# Reading a minibinder interface, edit by edit

The binder covered a mostly helical surface of a DUF86 domain-containing protein, where methionine, isoleucine, valine and aromatic side chains lay among lysines and acidic residues. The 68-residue minibinder met this surface with its second and third helices, the loop between them and its C-terminal tail.

Target sequence: MKREYKLYIRDIHDSIVKIDEFVAGMNYDKFSKDTKTSDAVVRRLEIIGEASKNVPRDVKLKYKTIPWADMSKMRDKIAHDYFGINLMIVWKVIREELPGLQSGIAEILRQMKEKV

Starting binder: MPMSREDEEELARIDRKWRAEPHGKRAYERDMADLERIMRKYPDNPRAQKIAESVVDVVAKSYGAVLF

In silico complex, binder last:
Amino acid sequence: MKREYKLYIRDIHDSIVKIDEFVAGMNYDKFSKDTKTSDAVVRRLEIIGEASKNVPRDVKLKYKTIPWADMSKMRDKIAHDYFGINLMIVWKVIREELPGLQSGIAEILRQMKEKV
Amino acid sequence: MPMSREDEEELARIDRKWRAEPHGKRAYERDMADLERIMRKYPDNPRAQKIAESVVDVVAKSYGAVLF
Repeated sequence: MKREYKLYIRDIHDSIVKIDEFVAGMNYDKFSKDTKTSDAVVRRLEIIGEASKNVPRDVKLKYKTIPWADMSKMRDKIAHDYFGINLMIVWKVIREELPGLQSGIAEILRQMKEKV
Repeated sequence: MPMSREDEEELARIDRKWRAEPHGKRAYERDMADLERIMRKYPDNPRAQKIAESVVDVVAKSYGAVLF
């Protein structure tokens, strides 16, 4: 159980890092027109949300500054409304939400003595 | 490229509109399309991008379309 949740935390972190790599050097106009990149980003956001659902409640209670519930809801919205997803909203998540999430997740990995 | 006064006023109008009260699907679609037009018109203007992203957030939250 405890070793399994480290993998989910790692999956969240690695997916954020990959999103950053995918969109490096892009503005919104380029992002919105690059269907391969936007599809890859949405897939990674889904992975982030799914991994968050598998993090045990006691871990979530320990790291309350991480928006676990919002991450889980994000996965559900993507899964149920994939073709209706607005790329401006995706872009806002990348620009405004992921940096803080990355920092918080990296701190969890550091406290578990994992490579960041 | 600096944002035109017309586009600045449009961002402000959309922001005030959606902060004041909720609106329906057709208003959501029109205003989101207009926000996208502005974001694409000023692709390398950081201030225009920041303001437009903020208004997108206001609209999405009011309509219930947020991801995160």

All structures and binding effects here were computed rather than measured, and they may be mistaken. Each mutant was built on and compared with the reference, the best design up to that point.

## 1. R40Y

For R40Y, the predicted outcome was a large loss of affinity. In binder helix 2, Arg40 had packed against target Tyr28 and Asp29, forming a salt bridge to Asp29 and a hydrogen bond to Ser32. The mutant could not be placed reliably on the target. A bulky tyrosine may have been a poor fit for this polar spot.

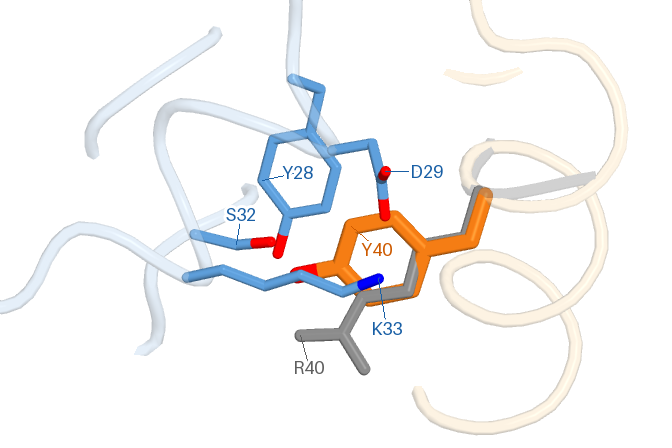
R40Y laid onto the reference pose near target Tyr28, Asp29 and Ser32, with the old side chain gray, the new one orange and target residues blue. The close-ups each come from a single predicted structure, whose polar contacts are dashed; a bond that most other predictions lack is treated as absent in the text.

## 2. A60M+A65D

When A60M+A65D was introduced, predicted binding declined sharply. Binder Ala60 in helix 3 had rested on target Ile89, which Ala65 in the tail only grazed. No dependable bound arrangement emerged. Crowding by methionine or a charge near hydrophobic Ile89 could have been responsible, but the two edits were not separated.

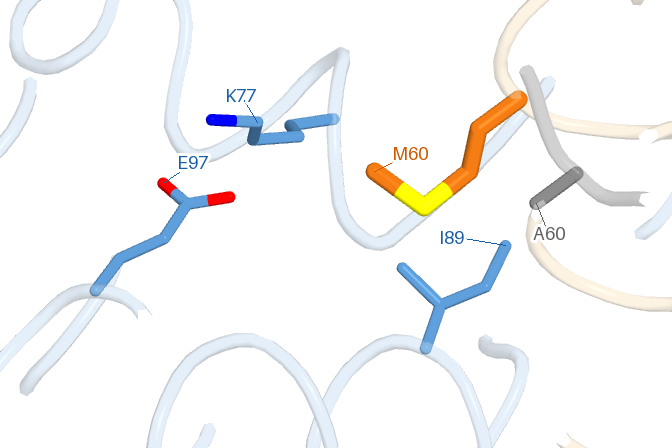
A60M with target Lys77, Ile89 and Glu97.

## 3. M39W+D44S

With M39W+D44S, the modelled complex seemed far more loosely bound. Binder Met39 in helix 2 had lain against target Tyr28 and Met88, while the binder's loop residue Asp44 hydrogen-bonded to target Asn27. The mutant's position was uncertain. Tryptophan may have been too large, serine too short, or both.

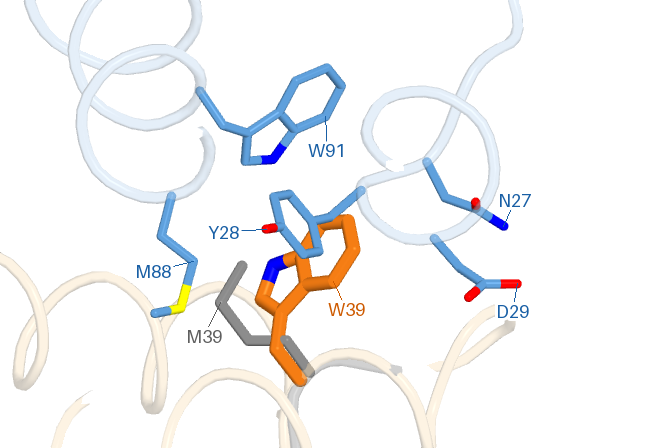
M39W laid onto the reference pose, near target Tyr28, Met88 and Trp91.

## 4. D44P

The computed binding outcome for D44P was a large loss. Proline gave up the loop's hydrogen bond to target Asn27 and found no lasting contact. Binder Arg40 also stopped packing against target Tyr28 and Asp29 and came near the like-charged Lys33. Proline's constrained backbone may therefore have disturbed more than its own position.

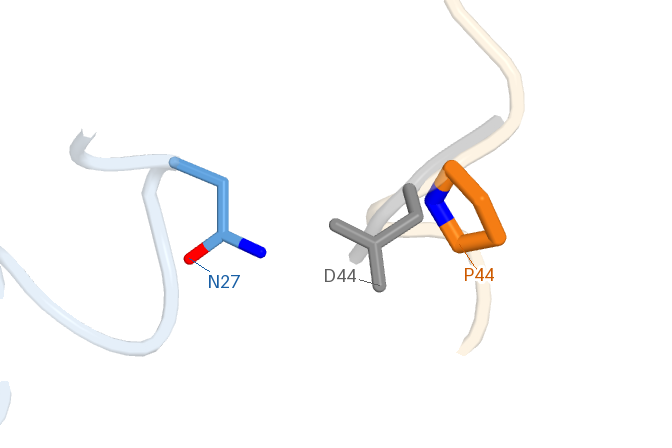
D44P beside target Asn27.

## 5. V56M+D57E

Of the reference and the V56M+D57E mutant, the better predicted binder was the reference, by far. In helix 3, Val56 had touched target Met88, and Asp57 had formed a salt bridge with target Lys92. The mutant had no trustworthy placement. Both edits kept the chemistry but added length, suggesting limited room at one or both positions.

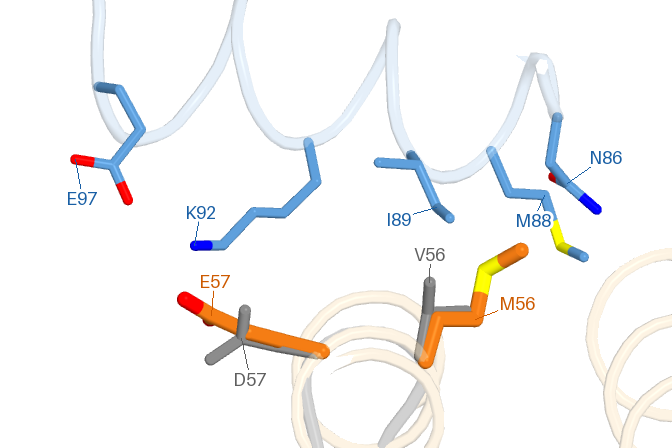
V56M+D57E laid onto the reference pose, near target Met88, Ile89 and Lys92.

## 6. I51A

For I51A, the predicted outcome was a gain of affinity. Neither isoleucine nor alanine at this helix 3 position made a persistent contact with the target, and binder Arg40 lost its packing against target Tyr28. The contacts did not explain the gain. I51A was carried forward in the new reference.

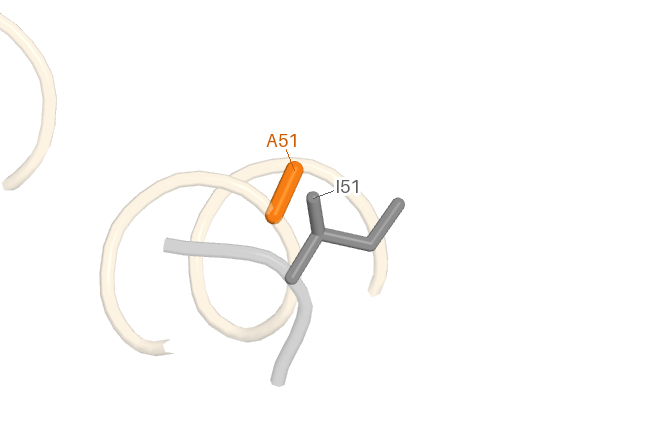
I51A, with no target residue near enough to be drawn.

## 7. F68I

When F68I entered the reference, predicted binding fell steeply. The binder's terminal Phe68 had nestled among target Pro67, Asp70, Met71, Val93 and Glu97. Isoleucine lay instead against target Lys73, Asp76 and Lys77. The binder shifted, gaining some contacts but losing those of its Met32 and Leu35 with target Ile89 and Met88, as well as a hydrogen bond to target Trp91. The broad aromatic ring probably anchored the tail in a way isoleucine could not.

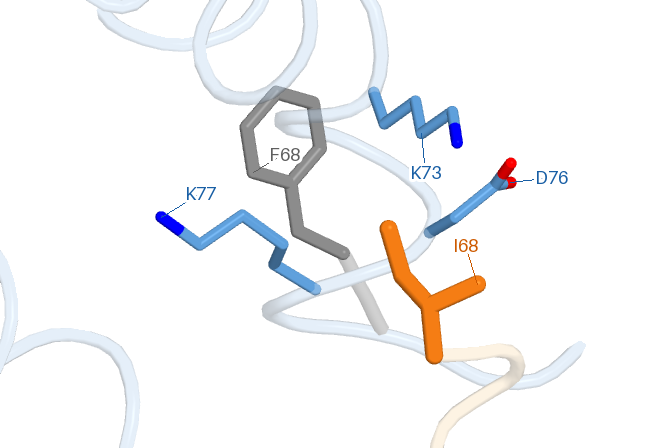
F68I with target Lys73, Asp76 and Lys77, the reference binder laid onto the new pose.

## 8. E36L

With E36L, the complex was predicted to be much more loosely bound. In helix 2, Glu36 had hydrogen-bonded to target Tyr28 and packed against both it and Met88. The mutant settled into no convincing position. Leucine's side chain cannot accept a hydrogen bond, which plausibly accounted for the loss.

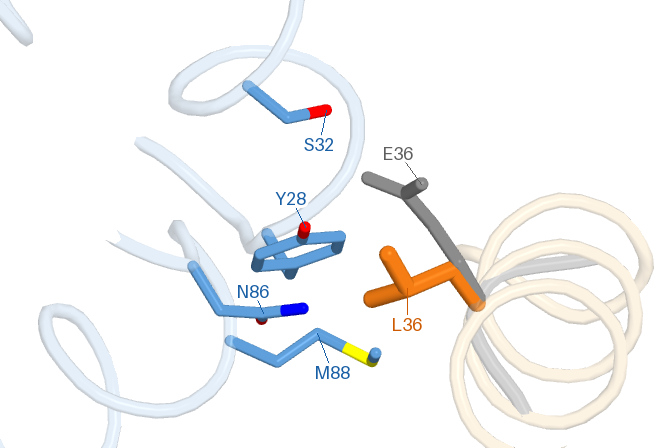
E36L laid onto the reference pose, near target Tyr28, Ser32 and Met88.

## 9. A65P

Against the reference, the computed binding outcome for A65P was a heavy loss. Binder Ala65 had only brushed target Ile89, yet the mutant could not be positioned with confidence. So light a contact explained little. Proline may have denied the tail the backbone shape it needed.

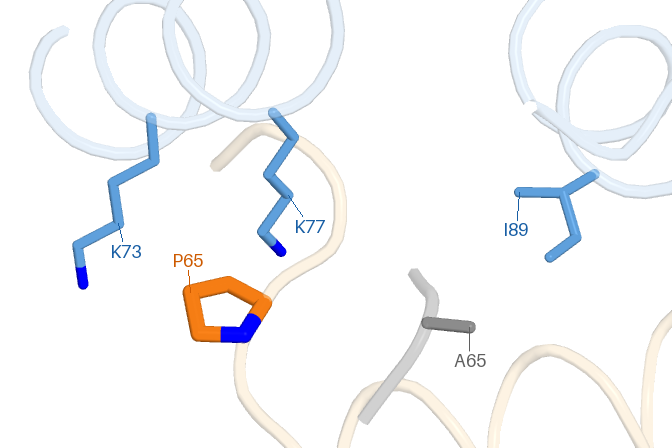
A65P laid onto the reference pose, near target Lys73, Lys77 and Ile89.

## 10. R40H+V66A

Between the reference and R40H+V66A, the better predicted binder was the mutant. His40 lacked arginine's salt bridge to target Asp29 and its bond to Ser32, but it hydrogen-bonded to Asp29 and restored packing against target Tyr28. Its compact polar ring may have fitted where tyrosine's did not.

In the tail, the backbone hydrogen bond to target Lys77 passed from binder residue 66 to Gly64, leaving Ala66 barely in contact. Binder Glu53 and Val56 also gained packing against target Trp91 and Ile89, respectively. Neither edit could be credited alone, and both joined the reference.

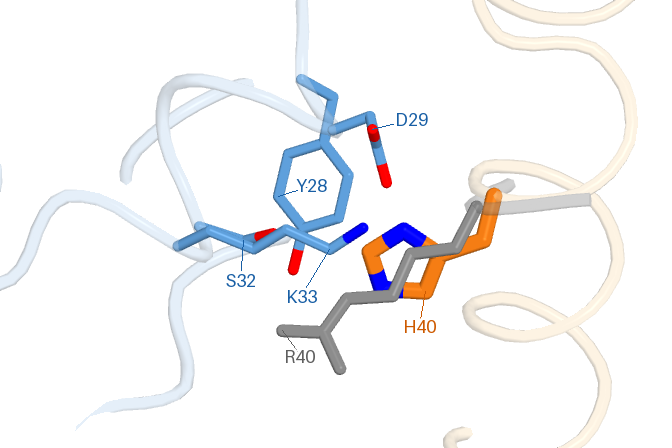
R40H with target Tyr28, Asp29, Ser32 and Lys33.

## 11. Y28A

For Y28A, the prediction was a loss of affinity. The binder's own Tyr28, in helix 2, had skimmed target Asn86 and Ile89, whereas alanine kept no stable contact. The tail adjusted too: the bond to target Lys77 moved to Ala66, and Leu67 reached target Val93. The large ring may have supported the interface more than its faint contacts suggested.

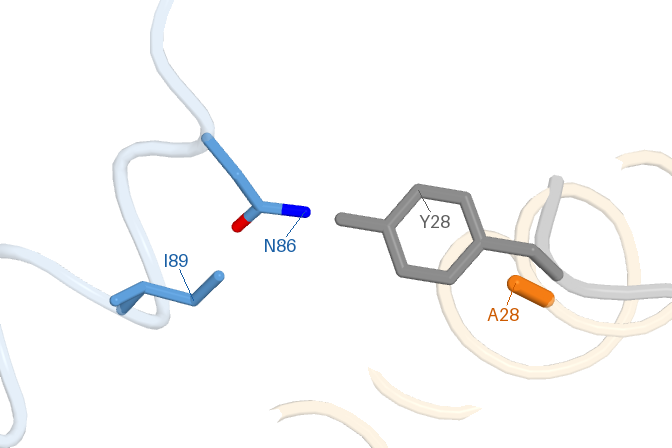
Binder edit Y28A near target Asn86 and Ile89.

## 12. E53L

When E53L was introduced, predicted binding improved. In helix 3, Glu53 had made a hydrogen bond to target Trp91 and a salt bridge to Arg95, but it also sat near the target's negatively charged Glu96. Leucine packed against target Met88, Trp91 and Lys92, although binder Met39 lost touch with Met88. Nonpolar packing and relief from repulsion probably outweighed the lost polar bonds. This mutant became the reference.

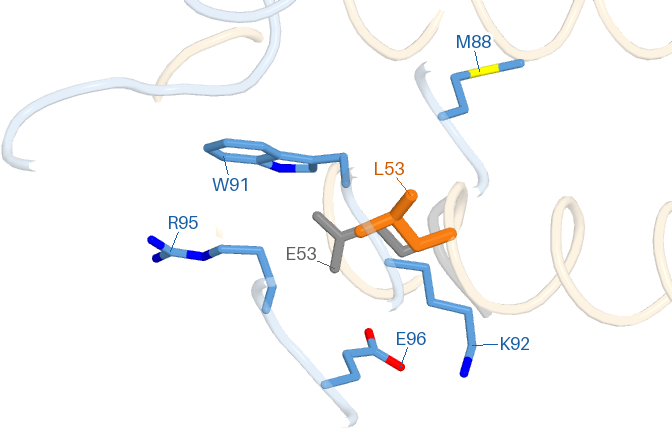
E53L among target Met88, Trp91, Lys92, Arg95 and Glu96.

## 13. E36D

With E36D, the modelled complex seemed about as tightly bound as before. The shorter aspartate no longer packed against target Tyr28 but kept the hydrogen bond to it and the contact with Met88. Binder His40 switched its hydrogen bond from target Asp29 to Ser32. Together with E36L, this suggested that the carboxylate mattered more than its reach. The reference kept Glu36.

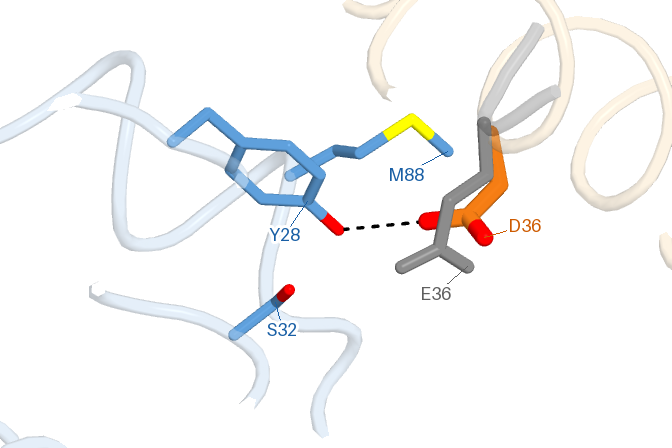
E36D with target Tyr28, Ser32 and Met88.

## 14. L53Y

The predicted binding outcome for L53Y was a wash. Tyrosine kept the contacts with target Trp91 and Lys92, left Met88, and reached Arg95 and Glu96, hydrogen-bonding to the latter. These changes apparently balanced, as though either uncharged side chain could cover this patch. Leu53 stayed.

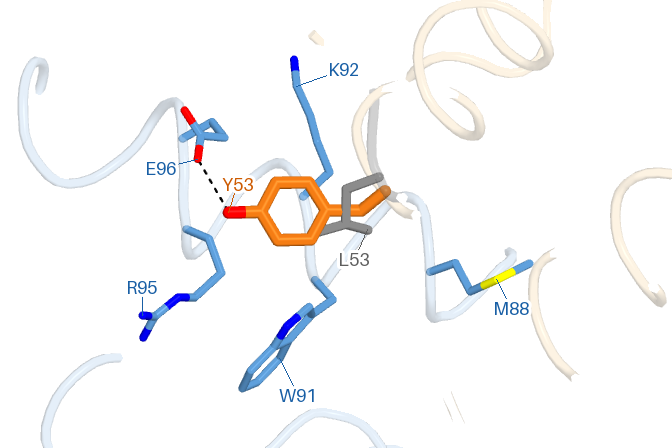
L53Y among target Met88, Trp91, Lys92, Arg95 and Glu96.

## 15. M39L+F68A

Of the reference and M39L+F68A, the reference was predicted to bind far better. Leu39 touched target Tyr28 and Met88, but Ala68 retained none of phenylalanine's contacts around target Met71, Met74 and Val93. The binder shifted, losing helix 2 contacts with target Met88 and Ile89 and a backbone hydrogen bond to Asn27. The earlier F68I result made the missing ring the likelier cause, though M39L was never tested alone.

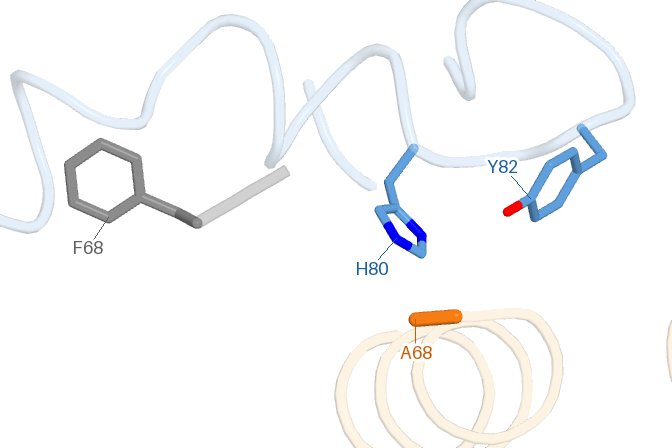
F68A with target His80 and Tyr82, the reference binder laid onto the new pose.

## 16. L35T

For L35T, the predicted outcome was essentially no change in affinity. Threonine preserved this helix 2 position's contact with target Met88, while binder Met39 regained Met88 and Leu53 reached target Glu96. Neighboring residues may have made up for the smaller side chain. The edit was not kept.

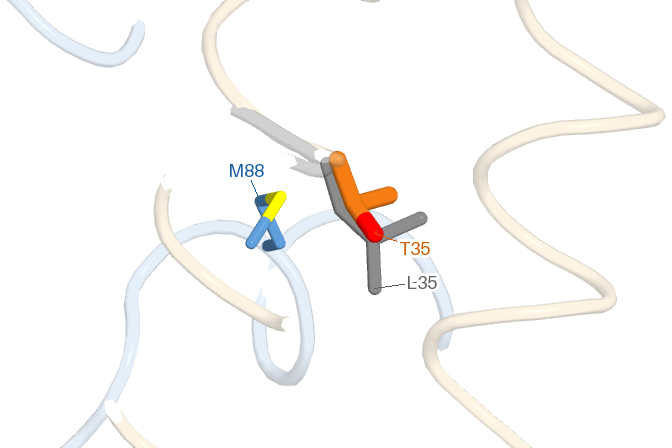
L35T beside target Met88.

## The best design and what the target favored

The best design was mutant 12, which carried R40H+I51A+E53L+V66A. It was predicted to bind far better than the start, and its interface was modelled with confidence.

Final binder: MPMSREDEEELARIDRKWRAEPHGKRAYERDMADLERIMHKYPDNPRAQKAALSVVDVVAKSYGAALF

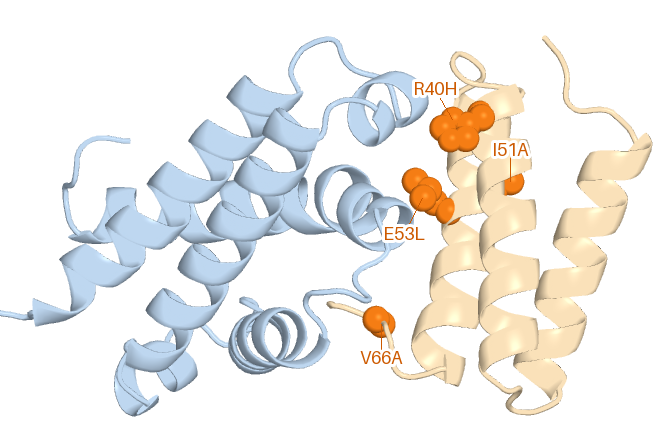
The whole final complex, with the target pale blue, the binder pale orange and side chains that differ from the start as orange spheres.

The predictions favored a hydrophobic center over target Met88, Ile89 and Trp91, supplied by binder Met32, Leu35, Leu53, Val56, Ala60 and Leu67. Position 53 did best with an uncharged leucine or tyrosine, and position 35 tolerated threonine. In the tail, they favored aromatic Phe68 against target Met71, Met74 and Val93.

Around that center, the favored binder offered polar partners: a carboxylate at 36 for target Tyr28, Asp44 for target Asn27, Asp57 for target Lys92, and His40, tested only alongside Ala66, for target Asp29. Alanine was preferred to isoleucine at 51, for reasons the contacts left open.

The predictions argued against shrinking binder Phe68 or Tyr28, and against proline at 44 or 65, leucine at 36 and tyrosine at 40. Larger side chains at 39, 56, 57 and 60, and aspartate at 65, also looked risky, though that evidence came only from paired edits.